# Fitting a nanobody to YoeB

How can one binder accommodate charged and greasy groups on the same surface? That was the problem posed by the endoribonuclease YoeB, where an acidic helix, strands bearing both arginines and hydrophobic side chains, and loops with aromatic rings made up a single site.

The target: MKTVFSEEGWEDYTSWAESDRKVVKRINRLVKEIKSEPFTGIGKPEPLKGPLSGWWSRRIDDEHRLVYRVRDDVLGIIQAHGHYGG

The starting nanobody: EVQLVESGGGLVQPGGSLRLSCAASGFTFSDYDMSWVRQAPGKGLEWIGRISFRGRTRYNPSLESLVTISRDNSKNTLYLQMNSLRAEDTATYYCARIVFTLVGGRILDIMDVWGQGTTVTVSS

The two are predicted to dock like this:
Amino acid sequence: MKTVFSEEGWEDYTSWAESDRKVVKRINRLVKEIKSEPFTGIGKPEPLKGPLSGWWSRRIDDEHRLVYRVRDDVLGIIQAHGHYGG
Amino acid sequence: EVQLVESGGGLVQPGGSLRLSCAASGFTFSDYDMSWVRQAPGKGLEWIGRISFRGRTRYNPSLESLVTISRDNSKNTLYLQMNSLRAEDTATYYCARIVFTLVGGRILDIMDVWGQGTTVTVSS
Repeated sequence: MKTVFSEEGWEDYTSWAESDRKVVKRINRLVKEIKSEPFTGIGKPEPLKGPLSGWWSRRIDDEHRLVYRVRDDVLGIIQAHGHYGG
Repeated sequence: EVQLVESGGGLVQPGGSLRLSCAASGFTFSDYDMSWVRQAPGKGLEWIGRISFRGRTRYNPSLESLVTISRDNSKNTLYLQMNSLRAEDTATYYCARIVFTLVGGRILDIMDVWGQGTTVTVSS
């Protein structure tokens, strides 16, 4: 399964590599889990609504989410810092 | 009804500054990435930049030194600050709401709702 990042998603990911290696390891684990089981597993996977309908989130930690979509054997990532609303 | 309404356009002298506003209604503004686009008379659309729901900005490299995009989620308002204006900055300025999709193995930014635009004329 190929991984693609949006510009913002890549900025989030590479910023963590400079500031907190533990977060990078967590994200890498989430990506591995998503490629095996896209919609179940660690990090409380949830479907998103509104602007991100069709996208999913998993928890990086209490503050941060990985926002992703799987389609046609491709994993797309648009966010790996902060989280959407409520 | 989802709406975007730009304001703050008008006549300005070369070298001047102007701040445009985009008032949003009918949706949860704080959840959306937003963009500014302009169209000079007789020309195609030119992307100015975008701001994420978190406030992170990205600009057209040719305009980056002249513009600043900001947002105030408490007022449901997007802003475009323009400095050192030139005659070539004469255009209609639009704000647009961004949504994302994954198609053909690519992430695409789609501007799904546009305002009506506000006109800026830079003239001596």

All structures were computer models, and every effect on binding was predicted from them, not measured. Residues were numbered sequentially along each chain, without an antibody scheme. Each design was compared with the best so far, the parent sequence.

## T101->D

The first design, T101->D in CDR3, was predicted to be advantageous. The starting nanobody could not be placed reliably on YoeB, but now D101 formed salt bridges with target R69 and R71. A carboxylate between two positive charges plausibly anchored the loop. This became the parent sequence.

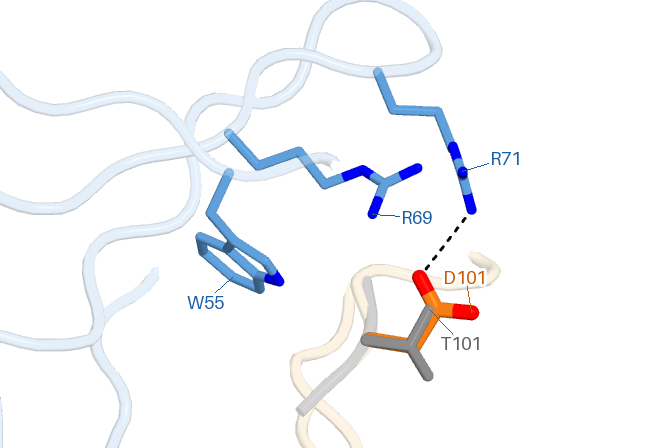
T101->D beside target W55, R69 and R71, with the old side chain gray, the new one orange and target residues blue. Here and below, any dashes link polar atoms that lie close in one sampled model; the text counts only contacts that most of the models share.

## I107->L

Farther along CDR3, I107->L was predicted to be damaging. Isoleucine had rested against target V4, F5, S6, W55, G76 and I78, a largely hydrophobic patch. Leucine gave no dependable complex and was dropped. Since the two are isomers, the position of the branch probably mattered.

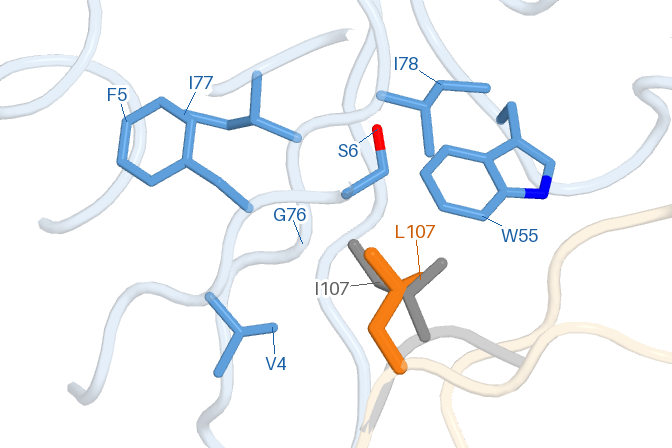
I107->L among target V4, F5, W55 and I78.

## R54->Y

In CDR2, the prediction for R54->Y was damaging. Arginine had formed salt bridges with target E8 and D12 and a hydrogen bond to the H81 backbone. Tyrosine hydrogen-bonded to target D12 and lay against Q79 and H81, but offered no charge. Binder R56 also lost its bridge to target E8. New bridges from binder R50 and R58 apparently could not compensate, so R54 stayed.

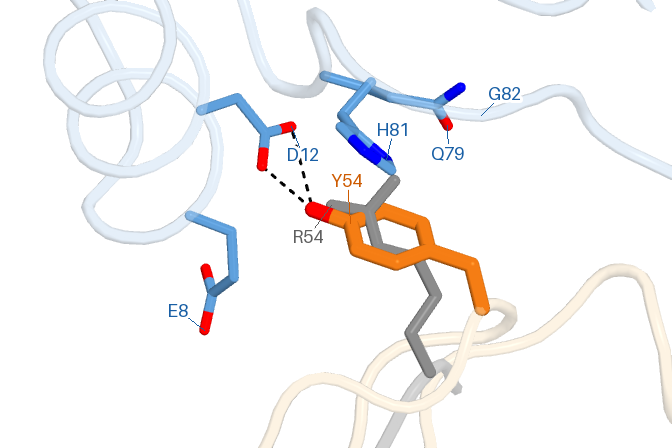
R54->Y near target E8, D12, Q79 and H81.

## R54->L

R54->L was likewise predicted to be damaging. Leucine could supply neither arginine's salt bridges nor its side-chain hydrogen bond, and the design found no convincing placement. A hydrocarbon seemed a poor partner for the acidic helix.

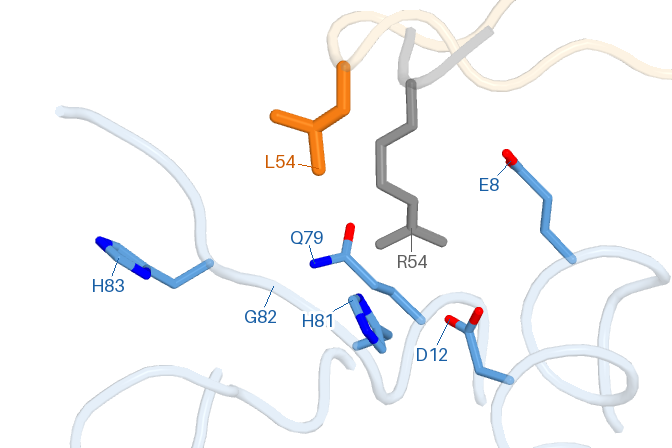
R54->L near target E8, D12, H81 and H83.

## I107->Q

Back in CDR3, I107->Q came out as severely damaging in the prediction. The model no longer settled on a trustworthy arrangement. Presumably a polar amide was costly to bury where isoleucine had covered target V4, W55 and I78. The parent sequence stood.

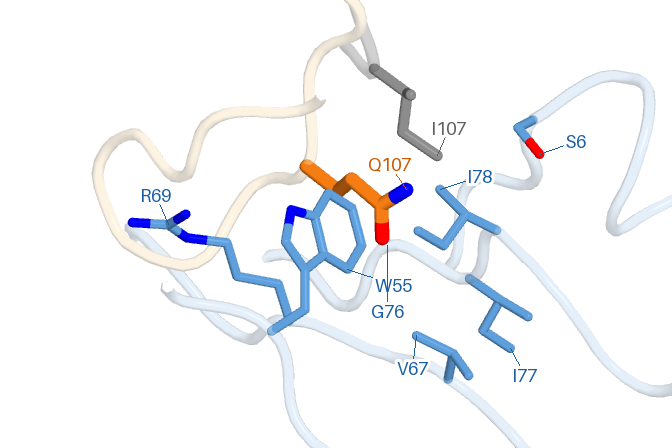
I107->Q laid onto the parent sequence's pose, near target S6, W55, G76 and I78.

## F53->S/R58->A

The CDR2 pair F53->S/R58->A was predicted to be tolerated, with little net change. Binder F53 had touched target Q79, and binder R58 had made a salt bridge with target E7. Neither smaller replacement kept a consistent contact, suggesting that these interactions were dispensable here. With no gain, neither mutation was retained.

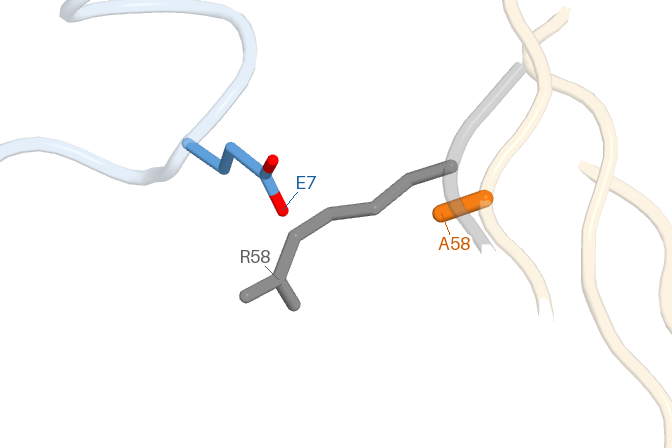
R58->A beside target E7.

## G105->S

Predicted binding was essentially unchanged by G105->S in CDR3. Glycine had only grazed target V4 and V74, and serine brushed those two and K2. There seemed to be room for a side chain, but the parent sequence kept glycine.

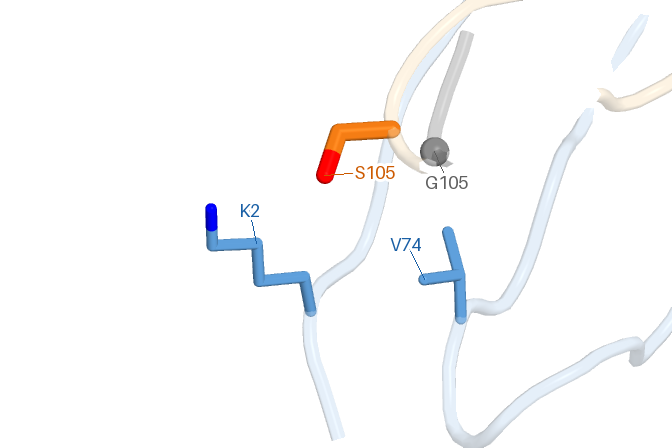
G105->S beside target K2 and V74.

## L102->W

L102->W, also in CDR3, was predicted to be highly damaging. Leucine had nestled among target W55, R69, R71, V74 and G76, with a backbone hydrogen bond to R71. Tryptophan left the nanobody without a reliable position, perhaps because its double ring could not fit that space.

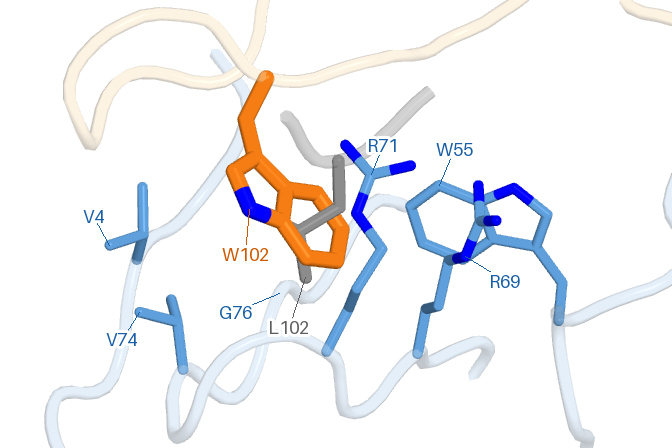
L102->W among target W55, R69, R71 and V74.

## L102->F

The smaller ring of L102->F was also severely damaging in the model. Again, no credible complex replaced leucine's snug arrangement. Both aromatics are hydrophobic, so size or flatness was the likelier obstacle. L102 remained.

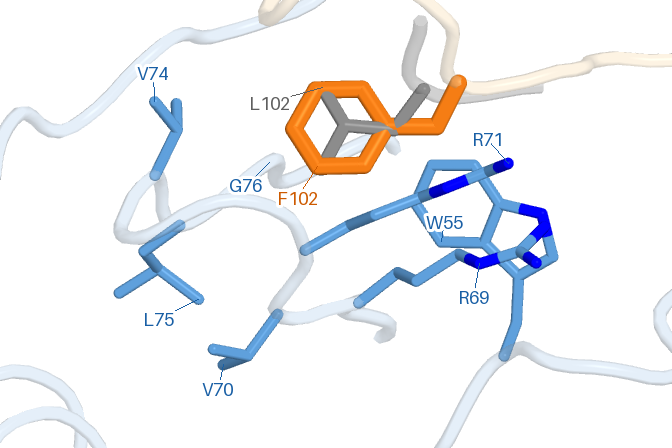
L102->F among target W55, R69, V74 and G76.

## D31->E/F100->L

Together, D31->E/F100->L were predicted to be advantageous. In CDR1, D31 had leaned on target Y84, whereas the longer E31 met G85. In CDR3, L100 kept phenylalanine's backbone hydrogen bond to target W55 and its packing against I78, but gave up packing against W55. Binder R56 lost a salt bridge to target D12.

These contacts did not explain the gain, and neither mutation could be credited alone. Both entered the parent sequence.

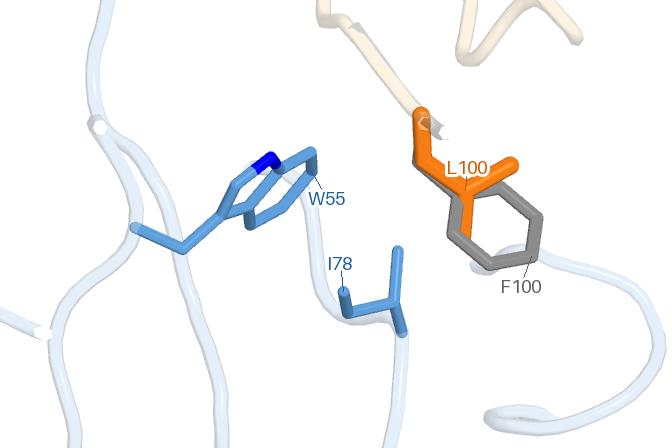
F100->L beside target W55 and I78.

## G105->Y

G105->Y was computed to be tolerated, about level with the parent sequence. Tyrosine lay against target K2 and V74, where glycine had hardly reached the surface. The added contact brought no evident benefit, and the mutation was left behind.

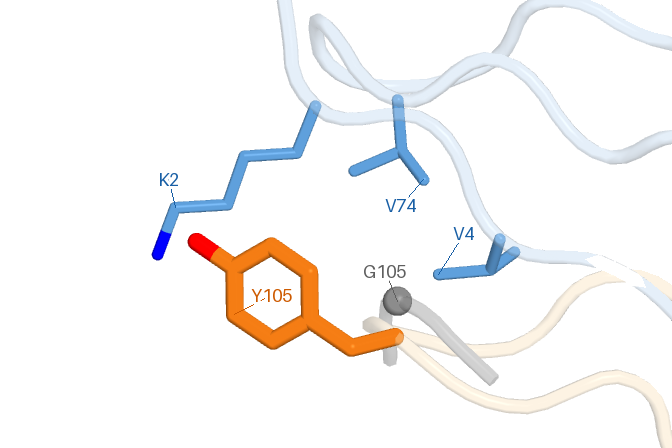
G105->Y near target K2, V4 and V74.

## F53->Y

Adding a hydroxyl in CDR2, F53->Y, was predicted to be advantageous. In this parent sequence, phenylalanine only skimmed target Q79. Tyrosine hydrogen-bonded to it and packed against target Y84, plausibly putting both hydroxyl and ring to use.

Shifts nearby may have contributed too. Binder R56 moved its salt bridge from target E8 to D12 and lost packing against E11, while binder R58 gained a bridge to target E11. Y53 was carried forward.

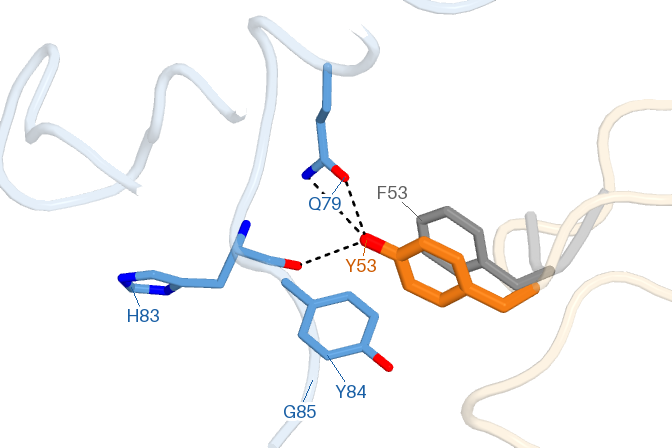
F53->Y near target Q79, H83, Y84 and G85.

## D101->S

Removing a CDR3 charge with D101->S was predicted to be damaging. Aspartate's salt bridges to target R69 and R71 gave way to glancing contacts with W55 and R71. A neutral hydroxyl was apparently no substitute for the carboxylate.

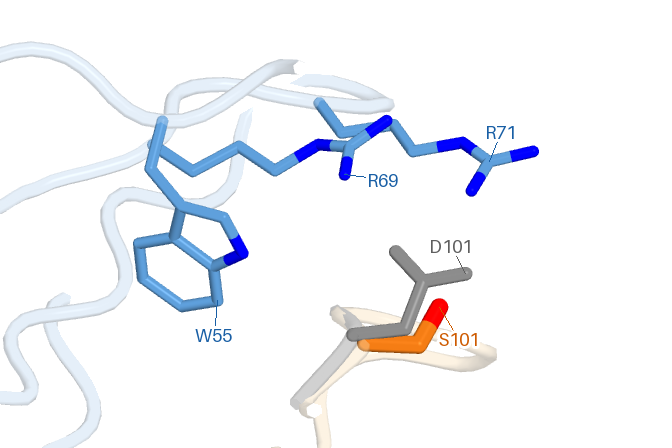
D101->S beside target W55, R69 and R71.

## D101->T

The reversion D101->T was predicted to be strongly damaging. Threonine merely brushed target W55, R69 and R71, and both bridges were gone. This supported a role for the negative charge, although the contacts did not show why threonine fared worse than serine. D101 stayed.

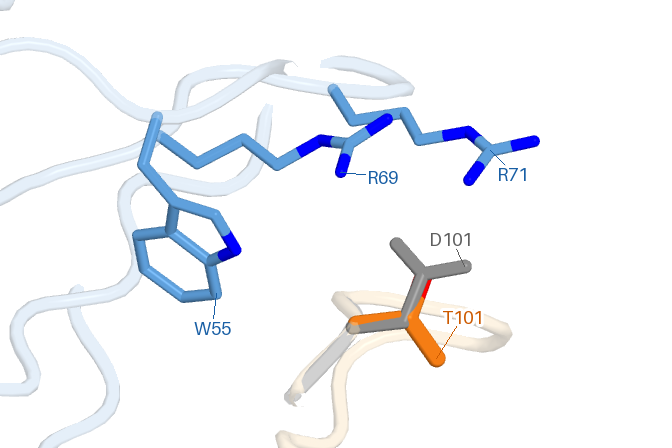
D101->T beside target W55, R69 and R71.

## I107->N

For I107->N in CDR3, the predicted effect was very damaging. Isoleucine's broad packing was replaced by no dependable fit. As with glutamine, an amide probably suited this hydrophobic patch poorly, and the mutation was discarded.

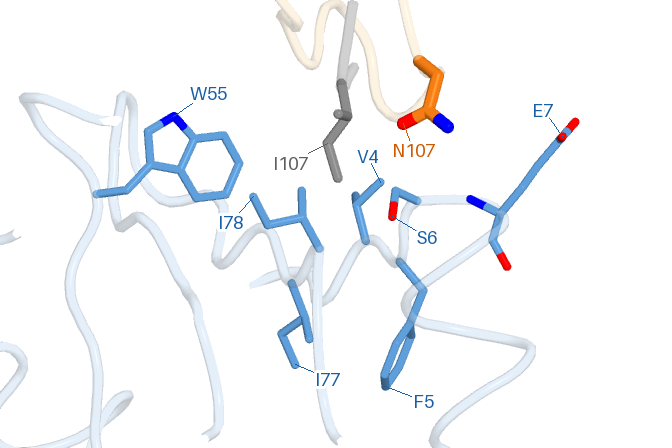
I107->N among target V4, F5, W55 and I78.

## R54->G

Removing a CDR2 side chain with R54->G was damaging to predicted binding. Arginine had reached target E8, D12, Q79 and H81, while glycine held no lasting contact. Tyrosine, leucine and glycine all lacked the long, positively charged side chain, the simplest reading of their shared outcome. R54 was kept.

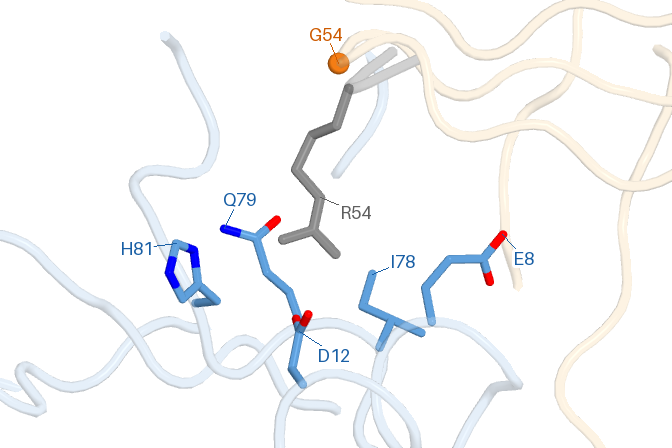
R54->G near target E8, D12, Q79 and H81.

## T101->D/D31->E/F100->L/F53->Y

The best design overall carried these four mutations. Its predicted binding was far better than that of the starting nanobody, although the interface was modelled with only moderate confidence.

Its sequence: EVQLVESGGGLVQPGGSLRLSCAASGFTFSEYDMSWVRQAPGKGLEWIGRISYRGRTRYNPSLESLVTISRDNSKNTLYLQMNSLRAEDTATYYCARIVLDLVGGRILDIMDVWGQGTTVTVSS

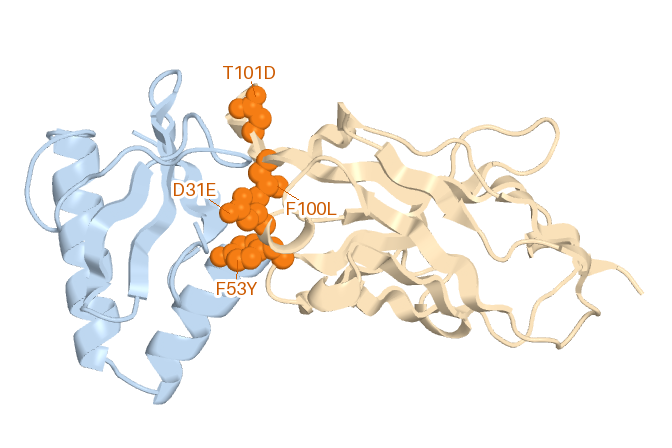
The whole final complex, with YoeB pale blue, the nanobody pale orange and the side chains that differ from the start as orange spheres.

So what did YoeB want from a binder? In CDR3, the predictions favored aspartate at 101, facing target R69 and R71, and two precisely shaped aliphatic side chains near target W55: leucine at 102 and isoleucine at 107. In CDR2, they favored arginine at 54, facing target E8 and D12, and tyrosine at 53, reaching target Q79 and Y84. Binder E31 and L100 were supported only as a pair, while position 105 accepted both small and large replacements.

The predictions argued against neutral hydroxyl side chains at binder position 101, aromatic rings at 102, amides or even a shifted branch at 107, and uncharged replacements at 54.